Designing a minibinder against NirD

The target is NirD, the small subunit of nitrite reductase from Aeromonas.

Target sequence: MKDDKDGTQLCGQWHRVCELAALPEQAGRSAWLEGRVLALFRLGEHVYALDGVDPLAGVAVLGRGLVGDAGGEPVVASPLYKQRYALMDGRCLDDPALSVACWPVRLEGSEVWVQLG

Starting binder sequence: NVEEVMKQKIVPSPEAIEMIRVQLEKMKKLLKKTKNDPKADLEELKEIIRVVEIALKELEKRAQ

A model of the two together, with the target as the first chain:
């Protein structure tokens, strides 16, 4: 039987963010959740979640970045300086000293859920 | 009028609104600091500022 008390265990760190239909295809959006700004990216049936703050720029612009592909790997180019972060793990392809946090995502029906923590 | 922020899932608490306001101020300062940086895409930064300002005003109205 399912429990709907999501605050009683560590798994209560999953948060519902939005409907999948609210995310534009092959693009990103910012989401504010639990005092953080996240960057969510939809590529087909896959959704990725990164920290919304571009560490090089120091501001929450990554959700407005350009989604692309680097050798078959999905990436997002930061809006300001165009450095590319891998959507699967947050590493910067253009500067190994840079990375962004990457958060687990789960689709439950038509809803996007992200695990923070 | 742009729907770039996840309006349907944004929690309009006073704390969330203040954090967005802080980010907007940081973006504006960054714009000034980078105005002479040929590597910076200032047109894209200006557009993001515009979108966040519109979204922030709408959220502030909902929080009344």
């Amino acid at each position: 039987m399912k429990d709907d008390k999501d605050g009683t265990q560590l798994c209560g760190q999953w948060h519902r963010v939005c409907e999948l239909a609210a995310l534009p295809e092959q693009a990103g959006r910012s989401a504010w959740l639990e005092g953080r700004v996240l960057a969510l990216f939809r590529l087909g049936e896959h959704v990725y979640a990164l920290d919304g703050v571009d560490p090089l720029a120091g501001v929450a612009v990554l959700g407005r970045g350009l989604v692309g592909d680097a050798g078959g790997e999905p990436v997002v180019a930061s809006p300001l300086y165009k450095q590319r972060y891998a959507l699967m793990d947050g590493r910067c392809l253009d500067d190994p000293a840079l990375s962004v946090a990457c958060w687990p995502v789960r689709l439950e029906g038509s809803e996007v859920w992200v695990q923070l923590g | 009028n742009v729907e770039e922020v996840m309006k349907q899932k944004i929690v309009p608490s006073p704390e969330a609104i203040e954090m967005i306001r802080v980010q907007l101020e940081k973006m504006k300062k960054l714009l000034k600091k980078t105005k002479n940086d040929p590597k910076a895409d200032l047109e894209e930064l200006k557009e993001i500022i515009r979108v966040v300002e519109i979204a922030l005003k709408e959220l502030e109205k909902r929080a009344q």

All structures and binding outcomes here are computational estimates, and none has been measured.

What would you expect the binder substitutions K26A and D41Y to do to binding, if anything?

Result: They are predicted to weaken it greatly. In the starting binder, loop residue D41 forms a backbone hydrogen bond with target L80 and a salt bridge with target K82, while K26 in helix 2 only grazes the target. The variant cannot be placed reliably. The richer contacts make D41Y the likelier cause, but the substitutions are not separated. The starting binder remains the template, the best design so far, on which the next is built.

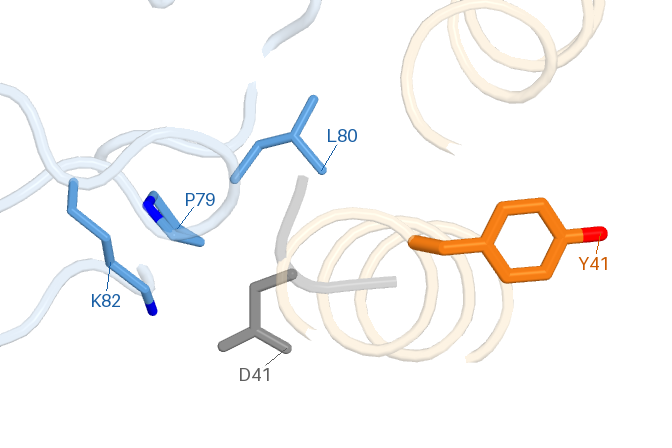
D41Y laid onto the earlier pose, with the old side chain gray, the new one orange and target P79, L80 and K82 blue. These views use one predicted model apiece and draw its polar contacts as dashes; the text counts only contacts that most of the models share.

Following D37F, how does the binder compare with the template?

Result: It is predicted to bind far worse. Binder D37, in the same loop, hydrogen bonds to target Y81, and with phenylalanine no dependable complex emerges. The ring cannot make that bond, and its bulk may also disturb a loop that suits a small polar residue. The template keeps D37.

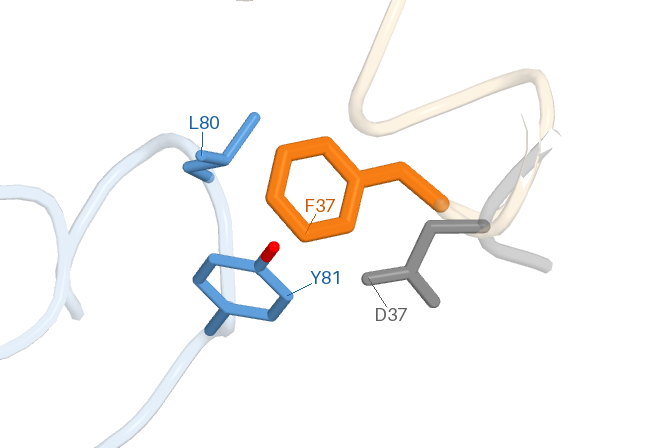
D37F laid onto the earlier pose, beside target L80 and Y81.

Does the combination of A40L and V51L weaken or strengthen the association with the target?

Result: It strengthens the predicted association. In the binder's loop, A40 rests against target L80 and Y81, whereas L40 rests on Y81 alone. In helix 3, V51 hardly reaches target R64, but L51 lies against it. The longer hydrophobic side chains may fill space better, though neither can take the credit alone. Both enter the template.

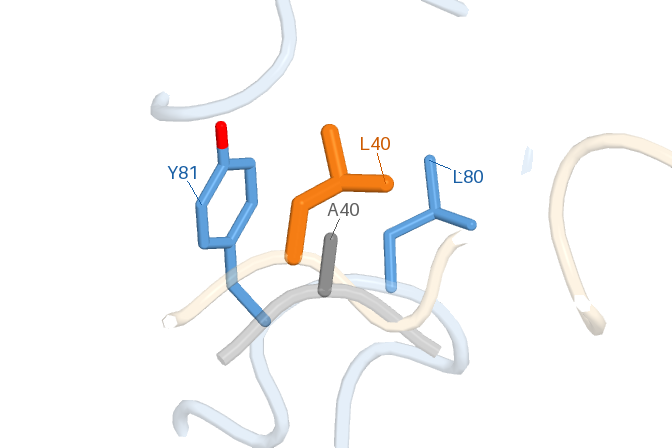
A40L beside target L80 and Y81.

How would you summarise the effect of L30E on binding?

Result: Sharply reduced binding is predicted. Binder L30, in helix 2, sits against target A57 and V59, and the glutamate variant finds no convincing position. Burying a carboxylate against these nonpolar side chains probably strips away its water without offering a partner in return. L30 stays.

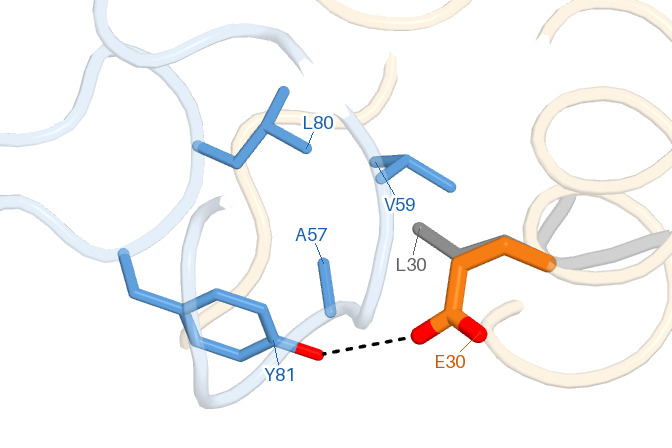
L30E with target A57, V59, L80 and Y81.

Could E44L cost the binder some of its grip?

Result: Yes, the modelled grip loosens considerably. Binder E44, in helix 3, touches target P79 and L80, while leucine keeps only P79. Packing also disappears between binder E4 and target R29, and between binder D41 and target K82. Glutamate may suit this spot because it offers a flexible carbon stem and a polar tip. The template is unchanged.

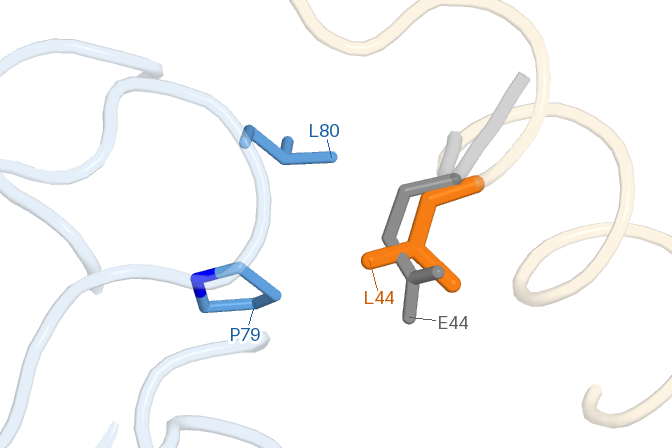
E44L beside target P79 and L80.

Gain, loss or no change from I48D?

Result: A large predicted loss. Binder I48, in helix 3, nestles among target V61, R64 and P79. Aspartate might look like a partner for the arginine, yet the variant has no reliable bound structure. The site appears to need hydrophobic bulk more than an opposite charge, and I48 is retained.

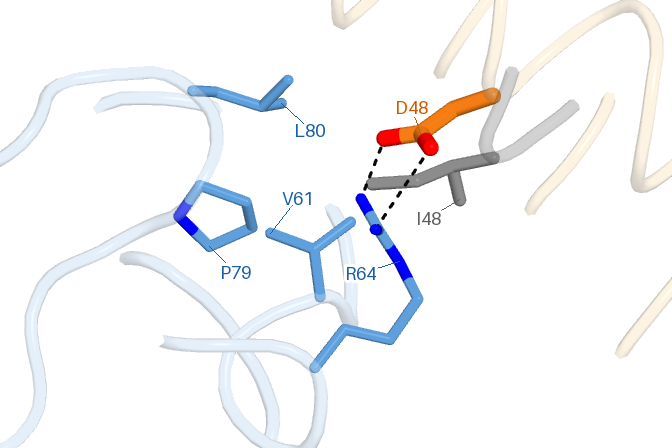
I48D among target V61, R64, P79 and L80.

What would you expect from L40G together with D41I?

Result: Much weaker predicted binding. Glycine gives up the contact of binder L40 with target Y81. Isoleucine at binder position 41 touches target L80 and Y81, but loses the backbone hydrogen bond to L80 and the salt bridge to K82. The binder shifts, and its D37 and K39 let go of target Y81. Either substitution could be reshaping the loop, and neither is kept.

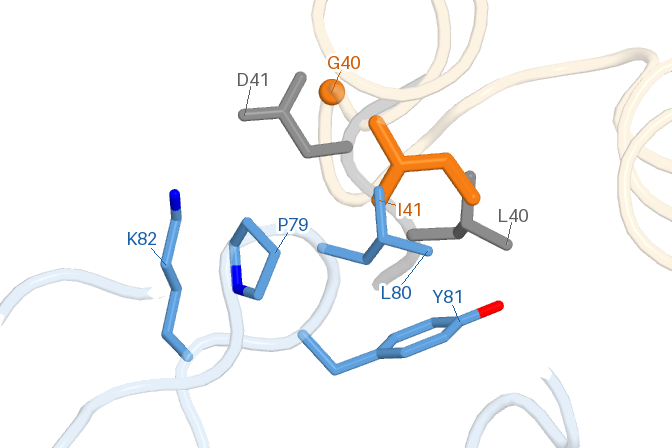
L40G and D41I with target P79, L80, Y81 and K82.

With L45V, how does the design compare with the template?

Result: Its computed binding is far worse. Binder L45, in helix 3, leans on target L80, and the valine variant cannot be positioned with confidence. Valine is still hydrophobic, but it is shorter and less comfortable in a helix, so lost reach or a less stable fold may be responsible. L45 remains.

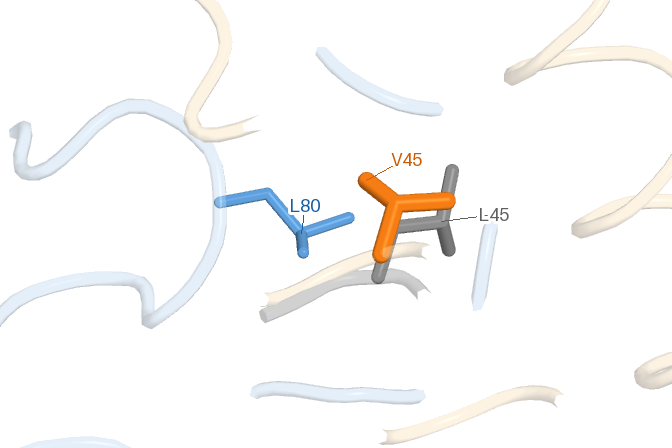
L45V beside target L80.

Does pairing Q8E with L40V weaken or strengthen the association?

Result: It does neither appreciably, according to the prediction. Binder Q8, in helix 1, only brushes target R29, whereas E8 meets target C18, E19 and A22 and hydrogen bonds to the E19 backbone. Binder V40 still touches target Y81, although binder D37 loses its hydrogen bond to that tyrosine. The changes may offset each other or each matter little. The template stays as it is.

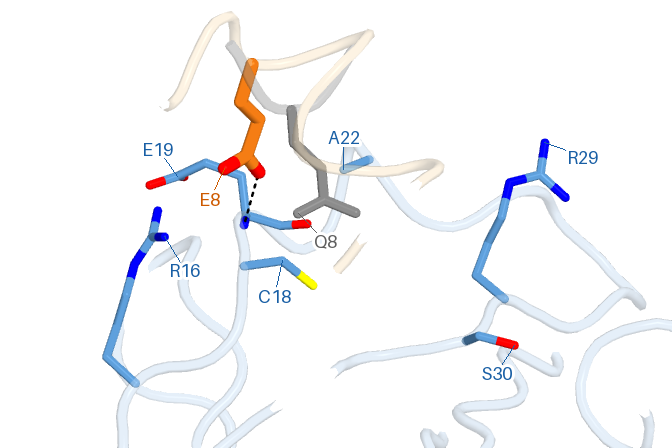
Q8E with target R16, C18, E19, A22, R29 and S30.

How would you sum up the consequence of D37E with E44V?

Result: Greatly reduced binding is predicted. Binder E37 keeps the hydrogen bond to target Y81 and adds packing against it, while V44 still touches target P79 and L80. These local contacts do not explain the drop. As with E44L, binder E4 and D41 lose packing on target R29 and K82 respectively, which casts suspicion on position 44 without isolating it. Both substitutions are dropped.

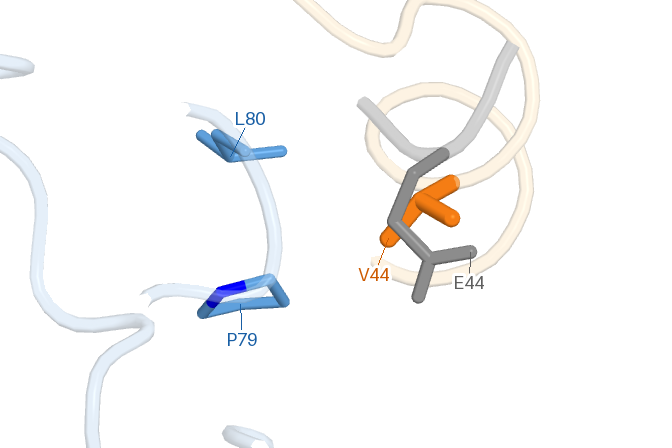
E44V beside target P79 and L80.

Could L40Y loosen the binder's hold on the target?

Result: Yes, the predicted hold is far looser. Binder L40 lies against target Y81, and although a second tyrosine might seem able to stack there, no trustworthy complex results. The large ring may simply not fit this part of the loop. The template keeps leucine.

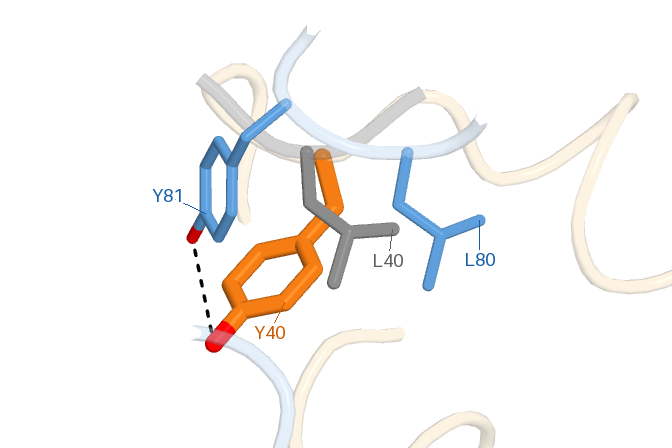
L40Y beside target L80 and Y81.

Gain, loss or no change from M27F with T34Y?

Result: A large computed loss. Both positions lie in binder helix 2. F27 keeps methionine's contact with target V59 and adds V61, while Y34, like the threonine, only skims target Y81. Binder E44 gains a salt bridge to target R64, but binder I48 loses target V61 and P79. Phenylalanine may be crowding I48 out, though T34Y could also contribute. Neither is carried forward.

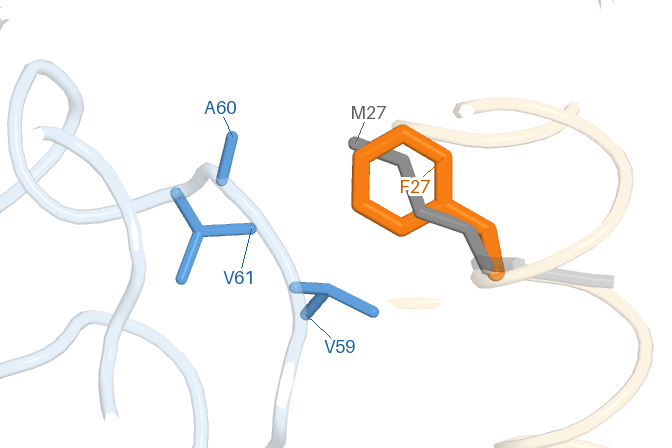
M27F with target V59, A60 and V61.

What, if anything, would you expect L40P to do to binding strength?

Result: Next to nothing, in the prediction. Proline preserves leucine's contact with target Y81. Binder D37 and K39 lose their contacts with that tyrosine, and binder D41 stops packing against target K82, so these interactions seem dispensable here. A compact nonpolar residue appears sufficient at position 40, but with no gain the template keeps L40.

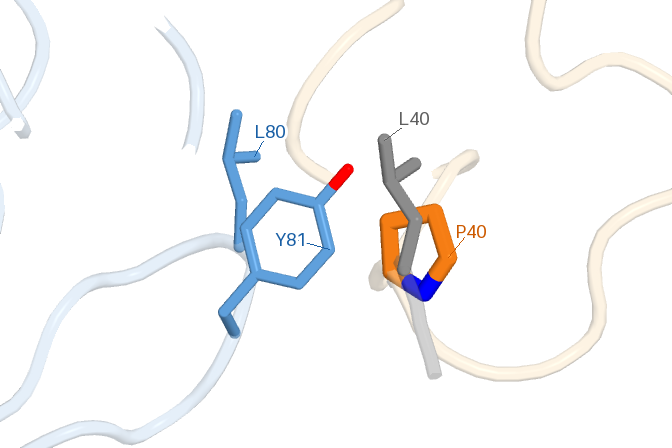
L40P beside target L80 and Y81.

Following I48L, how does the binder measure up to the template?

Result: It is predicted to bind worse. Leucine retains the contacts of binder I48 with target V61 and R64 but misses P79. The binder shifts, and its E4 no longer rests on target R29. Since the two side chains are isomers, the site seems to select for shape as well as hydrophobicity. I48 stays.

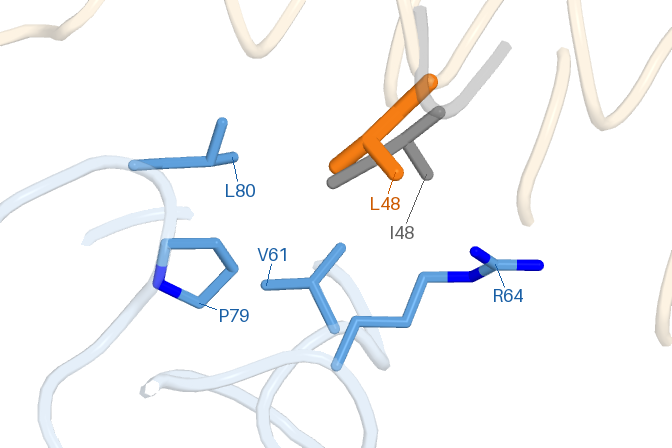
I48L among target V61, R64, P79 and L80.

Does P12Q weaken or strengthen the association with the target?

Result: It strengthens the modelled association. Binder P12, in the loop after the strand, has no lasting target contact. Q12 touches target V17, W32 and L33, hydrogen bonds to the V17 backbone and pairs its own backbone with that of W32. New hydrogen bonds also join binder K7, Q8 and I10 to target R29, R64 and S30 respectively. Replacing proline frees the backbone and restores an amide hydrogen, which may let this whole segment settle along the target's strand. P12Q joins the template.

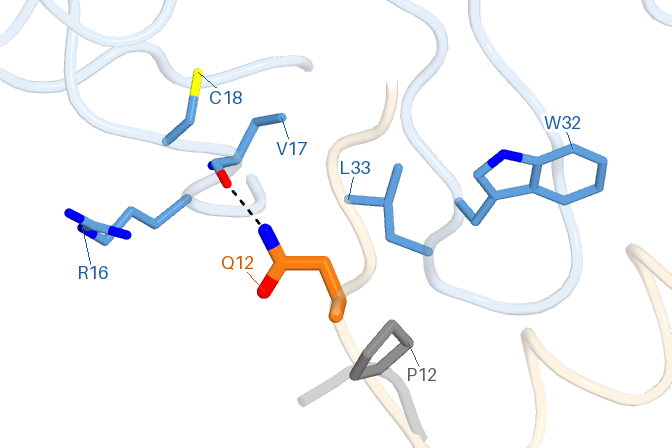
P12Q with the old binder laid onto the new pose, beside target R16, V17, C18, W32 and L33.

In short, what does K9F mean for binding?

Result: Enhanced binding is predicted. In the template, K9 on the binder's strand sits close to target R64, another positive charge. F9 only brushes target S30 and W32, so relief of repulsion is a likelier explanation than direct packing by the ring. Binder Q8 and I10 now rest on target R29, and binder V11 on target W32, while binder Q12 loses its backbone bond to W32 and A16 loses contact with it. K9F is carried forward.

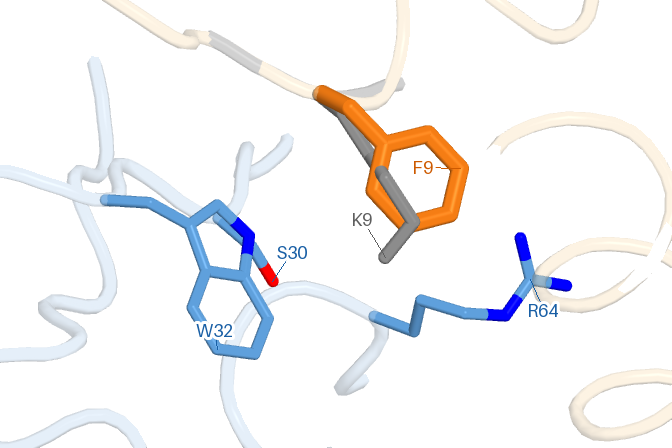
K9F with target S30, W32 and R64.

Could D41Q cost the binder some of its grip?

Result: No, the predicted grip stays about as before. Binder Q41 keeps the backbone hydrogen bond with target L80 and the packing against L80 and K82. The salt bridge to K82 goes, as does one that the current template makes between binder E44 and target R64. Backbone pairing and fit therefore seem to matter more than charge at position 41. The template retains D41.

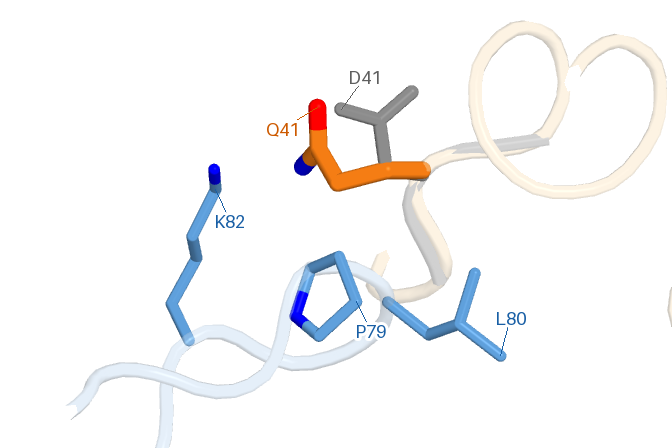
D41Q with target P79, L80 and K82.

Gain, loss or no change from F9R with L51Y?

Result: A predicted loss. Binder R9 returns a positive charge to the neighborhood of target R64, and the packing gained by binder Q8, I10 and V11 disappears as Q12 and A16 recover their earlier contacts. Binder Y51 lies against target R64, which L51 only grazes in this template. The reversal fits the idea of charge repulsion at position 9, although the tyrosine may share the blame. Neither substitution is kept.

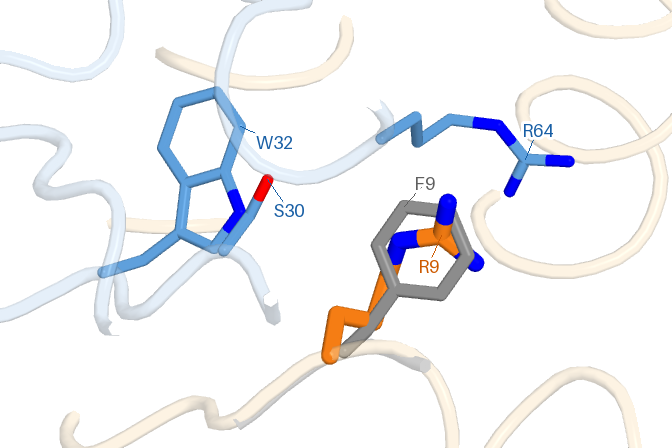
F9R with target S30, W32 and R64.

The best design overall carries K9F, P12Q, A40L and V51L. It is predicted to bind far better than the starting binder, and its interface is modelled with confidence.

Final binder sequence: NVEEVMKQFIVQSPEAIEMIRVQLEKMKKLLKKTKNDPKLDLEELKEIIRLVEIALKELEKRAQ

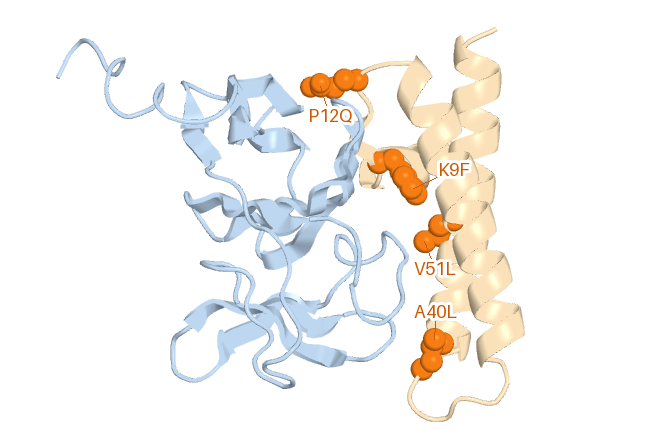
The final complex, with the target pale blue, the binder pale orange and the side chains that differ from the start as orange spheres.

The predictions favor a binder that pairs with the target's strand at S30 and W32 while covering the hydrophobic residues of its loops. Binder I10 provides the backbone pairing. Beside it, glutamine is preferred to proline at position 12, and phenylalanine to lysine at position 9, where a positive charge near target R64 seems best avoided.

On the binder's helices, M19, I20 and Q23 cover target W32, M27 and L30 meet target V59, L45 meets target L80, and I48 fits among target V61, R64 and P79. The predictions favor leucine at 30 and 45 and isoleucine at 48. They penalize acidic residues at 30 and 48, and even modest changes of shape at 45 and 48. Extra hydrophobicity is no general remedy, as position 44 fares best with glutamate. Leucine at 51 belongs to the best design, but its own contribution is unresolved.

In the binder's loop facing target L80, Y81 and K82, the predictions favor aspartate at 37, a nonaromatic hydrophobic residue such as leucine, valine or proline at 40, and a polar residue at 41 that preserves the backbone bond to target L80, with or without a charge. Aromatic rings are the thing to avoid here, since every design that places one at 37, 40 or 41 is predicted to bind far worse.